The binder covered a largely nonpolar surface of a non-canonical purine NTP pyrophosphatase from a Euryarchaeota archaeon, where aromatic and leucine side chains from loops and helices lay between polar edges. The starting design was a 69-residue minibinder that faced this surface with two helices. Every statement about binding here rests on computed structures and computed outcomes, with nothing measured.

Target sequence: MSLEHLDVGVDSPMFMIRKLRFVTSNVGKLAEAQDFLLPAGLTVEGVSRDIILQVVEPQSPSLKTISSSKLEQVLSLFDDDGVPTFVEDAGLFIEAWGGFPGPFSSFAHSTLGCSGLISLMRGLSDRRAHFKAVIAMHLDGQTHHFEGRIDGSIAQSIDGDEGFGFDPIFIPEGESSTFARLGDSYKRRHSHRTRALENLLRLLVQDE

Starting binder sequence: MSKQQEKLQELWEDLKEAMERLKELLDKIDGGDDDDDDDDDLEEEDKLVEEVREKIREFFKQLEYLQNQ

Backbone model:
Amino acid sequence: MSLEHLDVGVDSPMFMIRKLRFVTSNVGKLAEAQDFLLPAGLTVEGVSRDIILQVVEPQSPSLKTISSSKLEQVLSLFDDDGVPTFVEDAGLFIEAWGGFPGPFSSFAHSTLGCSGLISLMRGLSDRRAHFKAVIAMHLDGQTHHFEGRIDGSIAQSIDGDEGFGFDPIFIPEGESSTFARLGDSYKRRHSHRTRALENLLRLLVQDE
Amino acid sequence: MSKQQEKLQELWEDLKEAMERLKELLDKIDGGDDDDDDDDDLEEEDKLVEEVREKIREFFKQLEYLQNQ
């Protein structure tokens, strides 16, 4: 006899399968969201490239402002089918530099890359950093924001080949290896993005 | 745009330009067919690194100033 025959209260509405839409060009972000939310009964679908190509990311010092603008643009492109829709913006923040690159992380990565940032950090003793993500979600005519943060430090050298962006130079607090060395399985449970997704999940299950 | 917002934009453009120059030098060092790196390239890298660091400080100091107005 399985325990599910005895768990009458487990059939509450909070266990129903739901669909979410995540608008992102980053396959790593999409995979992280899918892996995190599926065990909670939430199916996360991406979008077509045509929609992604129409979203313009504004330049702003605020991840919340960027994510809000992206969401507003996305909503103007979709017929409302009742599927909750979200976007995400994230960055690497280096404490010694007042948060550089922060919201400008995509530009810093496309120009300097990991090697350039390592060169900038060479010889510095203060290597504290954090990743931060802000999710903006449209649900039932309202916009919600969810933040996630993971503290750590900038490595002395590039290490590891998994993940994306600045993962090869970020060592999360409590670890001795970079996100890129620890790998996708670690990052999908222990990242700024999954911490933002935890808060998204709390909203969805609590409103039931 | 206010004078302080114009200053921020100028600092941003200066920072972007310095970052692009550093990236070009790093690509040259990685793509060279001669010795791994010659002394002139390493000296220029150190100079550009310090220039980028200073422009980061200037940009984020101005950004913090505007956020506290």

Each mutant was made from, and compared with, the best design so far, termed the template. Mutations always refer to the binder.

The first mutant, E45L+F59L, altered two residues of helix 2. E45 had formed a hydrogen bond with target S119 and a salt bridge with target R122, and F59 had rested against target F104. Against the template, the pair was predicted to leave binding essentially unchanged. Neither leucine kept a steady contact, suggesting that these interactions contributed little, and the starting design remained the template.

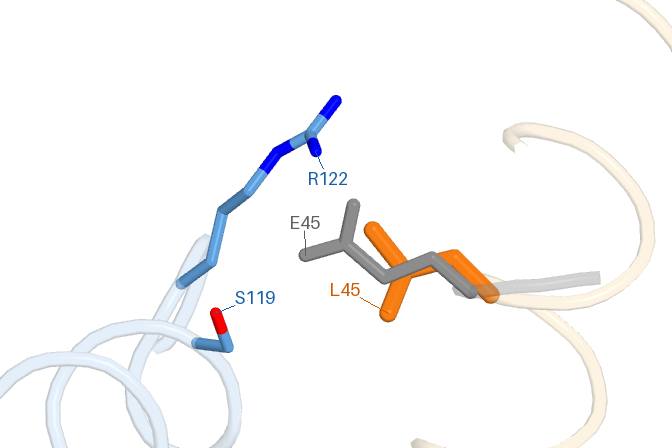
E45L beside target S119 and R122, with the old side chain in gray, the new one in orange and target residues in blue. Throughout, dashed lines are the polar contacts of just the one model drawn; some don't hold up in repeat predictions, and the text doesn't count them.

In K23S+V49L, the replaced lysine had lain against target T111 and L112, and the valine against target L120. The model suggested that these mutations did not appreciably affect recognition, and they were not retained. S23 hydrogen-bonded to the backbone of target T111, and L49 reached target S119 as well as L120. Binder E45 lost its polar contacts, so gains and losses may have canceled.

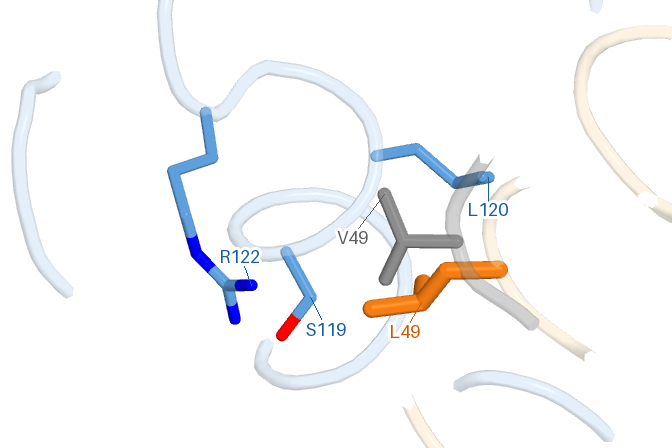
V49L with target S119, L120 and R122.

W12L+F59L removed two aromatic rings: W12 had touched target F104 and F107, and F59 target F104. This mutant was classified as affinity-reducing in the prediction and was dropped. L12 met target Q59 and F104, L59 made no lasting contact, and the binder shifted on the surface. Since F59L had been tolerated earlier, the smaller side chain at position 12, or the combined loss of both rings, was the likelier cause.

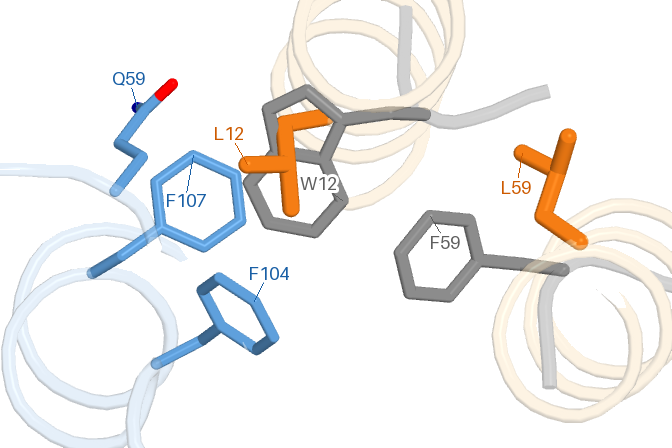
W12L and F59L near target Q59, F104 and F107.

I56L+L63P changed an isoleucine that sat against target W97 and F100 and a leucine that touched target P61. According to the model, it likely diminished binding, and the template was kept. L56 retained the same partners, whereas P63 left the interface and binder F59 lost target F104. Proline lacks a backbone NH and may have distorted the end of helix 2, although a cost from I56L could not be excluded.

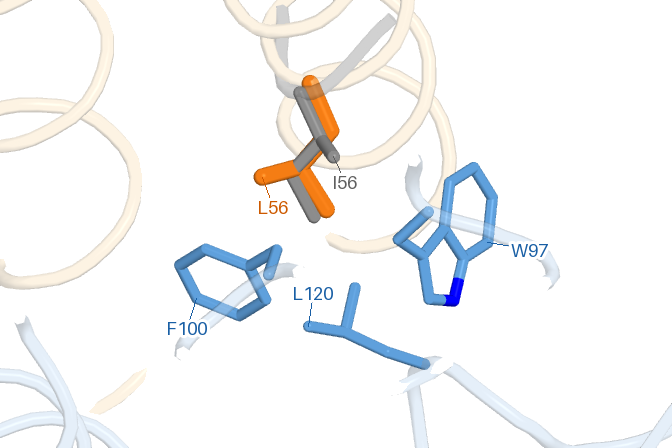
I56L among target W97, F100 and L120.

In M19G+F60Y, the helix 1 methionine had contacted target F100, F107, A108 and L112, and the helix 2 phenylalanine target G99, F100 and F104. Predicted affinity turned out higher, and this mutant became the template. G19 only grazed target T111 and L112, while Y60 kept the partners of the phenylalanine. Binder L15 now reached target F107, and binder L26 target S115. Removing the methionine may have let helix 1 settle differently, and a tyrosine hydroxyl may suit the exposed backbone of a glycine-rich loop, but neither mutation was tested alone.

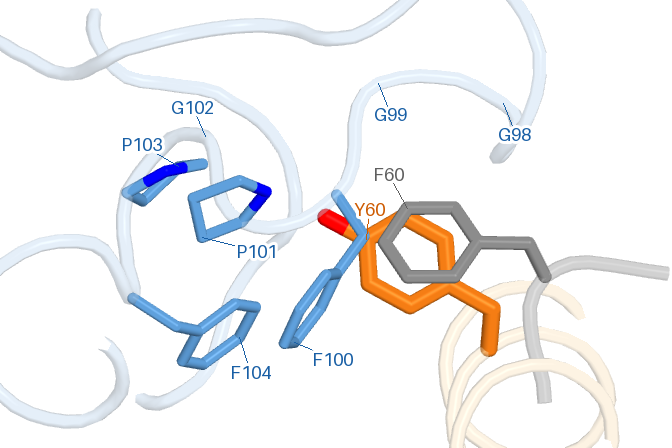
F60Y against the target loop from G98 to F104.

W12K+E64R replaced the tryptophan lying on target F104 and F107 and a helix 2 glutamate with no steady contact. With these modifications, computed affinity rose, and both were carried into the template. K12 hydrogen-bonded to target Q59 while still touching target F107, and R64 hydrogen-bonded to the backbone of target G98. Lysine offers a nonpolar stem and a polar tip, which plausibly suited this boundary, and arginine is a good donor to backbone carbonyls. Their separate contributions were not resolved.

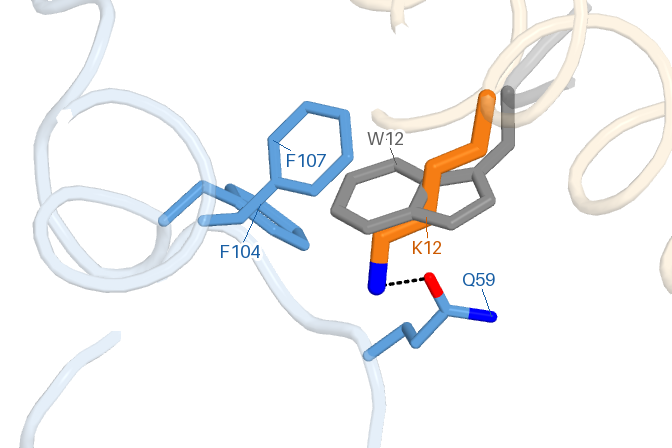
W12K with target Q59, F104 and F107.

L15M+I56L altered the helix 1 leucine touching target F100 and F107 and the isoleucine touching target F100. Relative to the template, it was predicted to be a much poorer binder and was set aside. Both new residues kept those partners, and L56 added target W97, but binder Y60 lost target G99 and F104. Altered side-chain shapes around target F100 may have displaced the tyrosine. Both mutants containing I56L had now fared worse, each alongside another mutation.

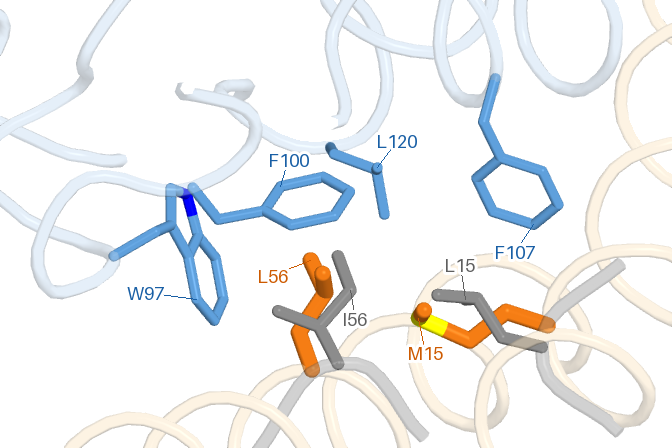
I56L and L15M around target W97, F100, F107 and L120.

L15H+R64A changed the same leucine, on target F100 and F107, together with the arginine bonded to the backbone of target G98. The model suggested that this severely hindered recognition, so the template stood. H15 touched target F100, F107 and L112, but A64 made no steady contact. Binder K12 also lost its bond to target Q59, and binder Y60 lost target G99 and F100. A polar ring in a nonpolar site and the missing backbone bond could each have contributed.

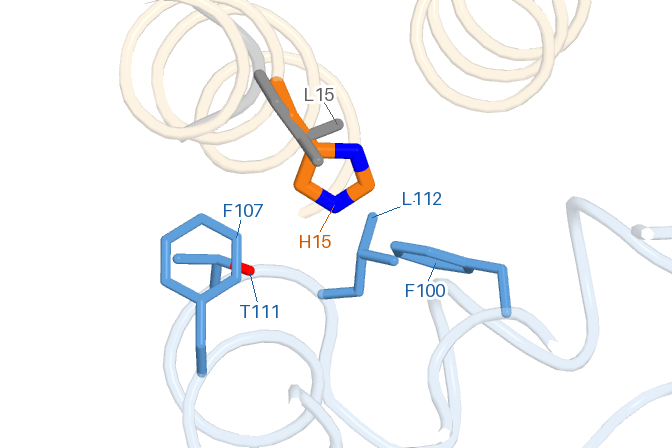
L15H beside target F100, F107, T111 and L112.

V49A+L63A shortened a valine that touched target S119 and L120 and a leucine that touched target S60, P61 and F104. The prediction classified it as roughly affinity-neutral, and it was not adopted. A49 made only marginal contact, A63 kept target F104, and binder F59 gained target F100. Bulk seemed dispensable at both positions, so the earlier result with L63P more probably reflected proline, or the accompanying I56L, than the missing leucine.

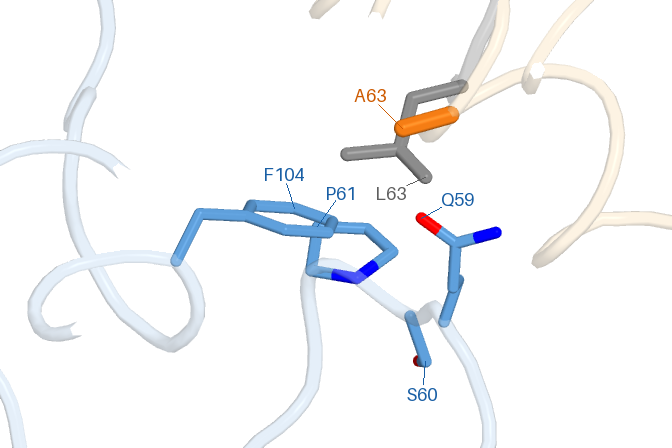
L63A near target Q59, S60, P61 and F104.

Q4M+L63A combined the same truncation of the leucine on target S60, P61 and F104 with replacement of a helix 1 glutamine that had no steady partner. By the model's account, it likely had little effect on binding, and the template was unchanged. M4 stayed off the target, while A63 touched target P61 and F104, again suggesting that a small side chain sufficed there.

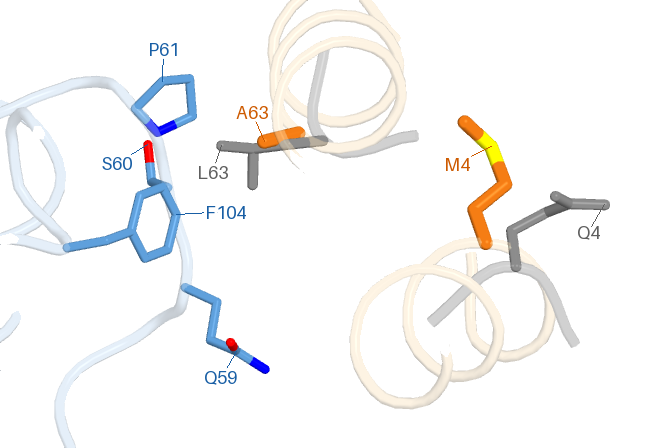
L63A and Q4M, shown with target Q59, S60, P61 and F104.

V49A+R57L altered the valine on target S119 and L120 and a helix 2 arginine without lasting target contact. Predicted affinity turned out about the same, and neither mutation was kept. A49 only brushed its partners, and L57 found none. As in the previous V49A mutant, binder R53 lost its bond to the backbone of target R122, apparently at little cost, while keeping its hold on target L120.

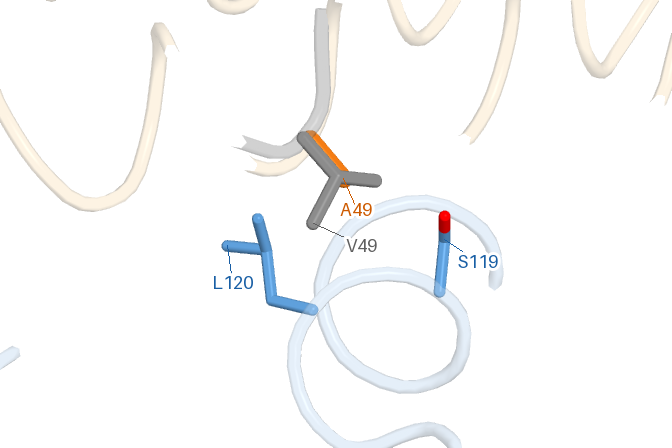
V49A beside target S119 and L120.

In K23N+R53W, the lysine had touched target L112, and the arginine had lain along target L120 while hydrogen-bonding to the backbone of target L120 and R122. With these changes, modelled affinity fell sharply, and the mutant was discarded. N23 bonded to the backbone of target T111 and L112. W53 contacted target W97 and L120 but made no backbone bonds, and binder K12 and L22 lost target Q59 and L120, respectively. Since position 23 had tolerated serine in the starting design, the rigid tryptophan was the stronger suspect.

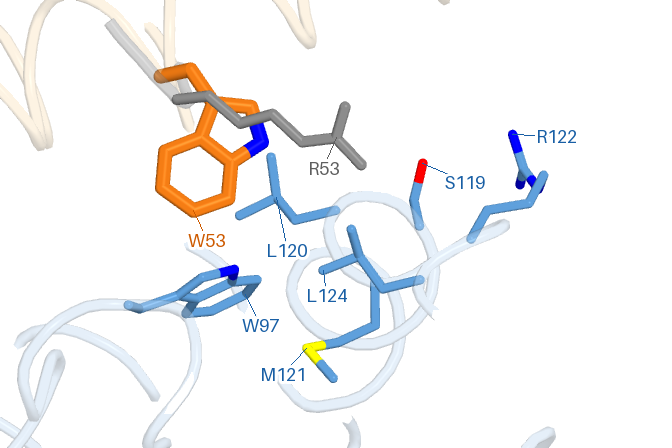
R53W with target W97, S119, L120, M121, R122 and L124.

Q9D+R21A replaced two helix 1 residues, a glutamine hydrogen-bonded to target Q59 and an arginine with no steady contact. Against the template, it was predicted to leave binding about the same and was not carried forward. D9 preserved the hydrogen bond, presumably because aspartate can also accept one from a glutamine amide, and A21 remained outside the interface.

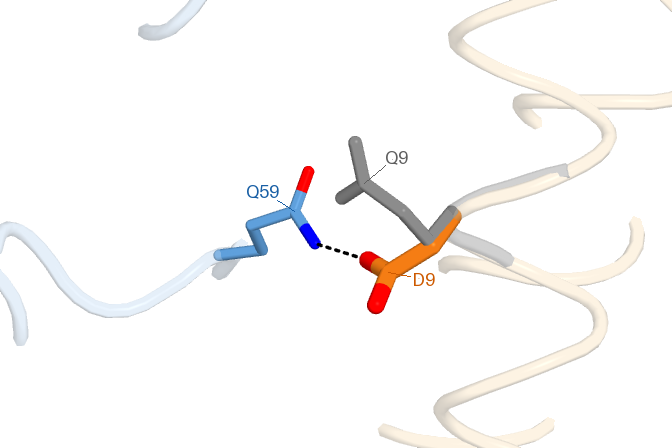
Q9D next to target Q59.

K16F+L26T changed a lysine resting on target F107 and a leucine touching target S115 and S119. The model suggested that it scarcely affected recognition, and the template stayed in place. F16 spread across target F100, F107, A108 and T111, and T26 hydrogen-bonded to target S119. However, binder L15 lost target F107, so the added ring may have traded one contact for others without net benefit.

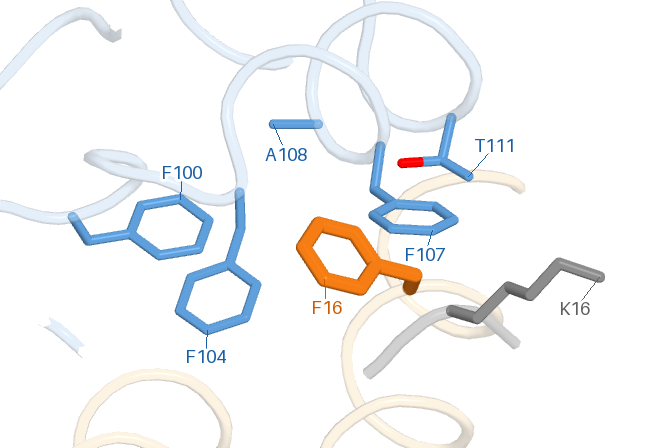
K16F among target F100, F104, F107, A108 and T111.

K23Q+D46R altered the lysine on target L112 and a helix 2 aspartate that formed a salt bridge with target R122. It was classified computationally as affinity-reducing and was not retained. Q23 still touched target L112, but R46 had no steady partner, and binder K12 and Y60 lost target Q59 and F104, respectively. Putting a positive charge near target R122 was a plausible cause, although the glutamine may have shared the cost.

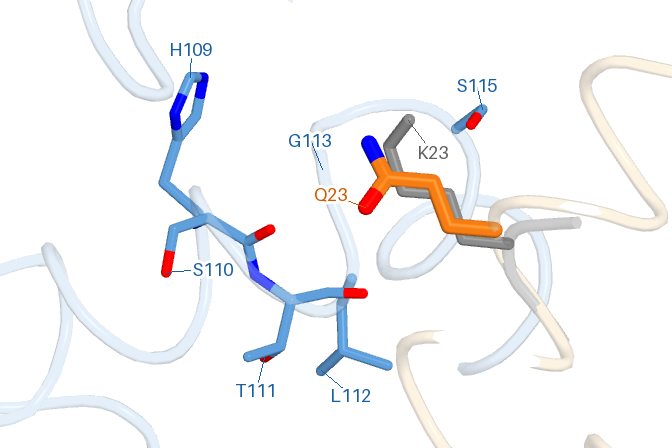
K23Q beside target residues H109 to G113 and S115.

K12R+R53F replaced the lysine that engaged target Q59 and F107 and the arginine that held the backbone of target L120 and R122. From the prediction, it likely diminished binding greatly, and it was rejected. The model could not place this binder reliably, so no new contacts could be assigned. The result echoed the other aromatic substitution at position 53, though K12R may also have contributed.

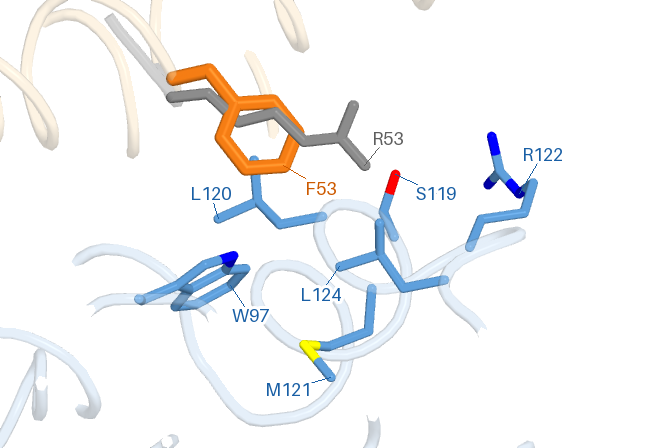
R53F with target W97, S119, L120, M121, R122 and L124.

The best design was therefore the template carrying W12K+M19G+F60Y+E64R. It was predicted to bind far better than the starting design, with a confidently modelled interface.

Final binder sequence: MSKQQEKLQELKEDLKEAGERLKELLDKIDGGDDDDDDDDDLEEEDKLVEEVREKIREFYKQLRYLQNQ

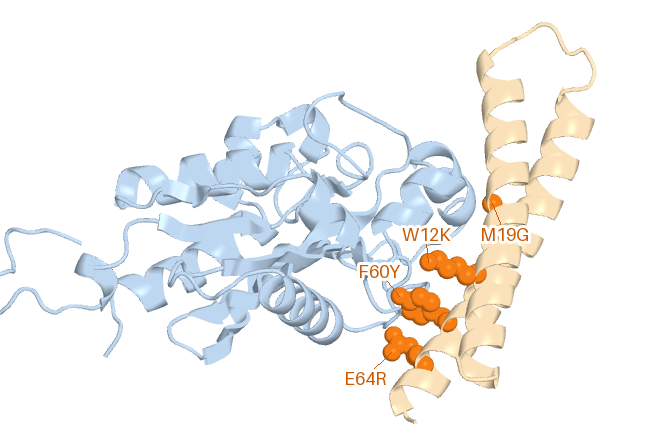
The final complex, with the target in pale blue, the binder in pale orange and side chains that differ from the start as orange spheres.

Overall, the predictions favored a closely fitted nonpolar center over target F100, F104 and F107, supplied by binder leucine 15, isoleucine 56 and tyrosine 60, with glycine at 19. Around it they favored long hydrogen-bond donors: lysine 12 toward target Q59, arginine 64 toward the backbone of target G98, and arginine 53 toward the backbone of target L120. An acidic residue at binder position 46 appeared to suit target R122. Binder positions 9, 16, 26, 45, 49, 59 and 63 tolerated at least one substitution, and extra contacts alone did not ensure a predicted gain. Although all were tested in pairs, the changes the predictions argued against were aromatic residues at 53, methionine or histidine at 15, leucine at 12 or 56, proline at 63 and a positive charge at 46.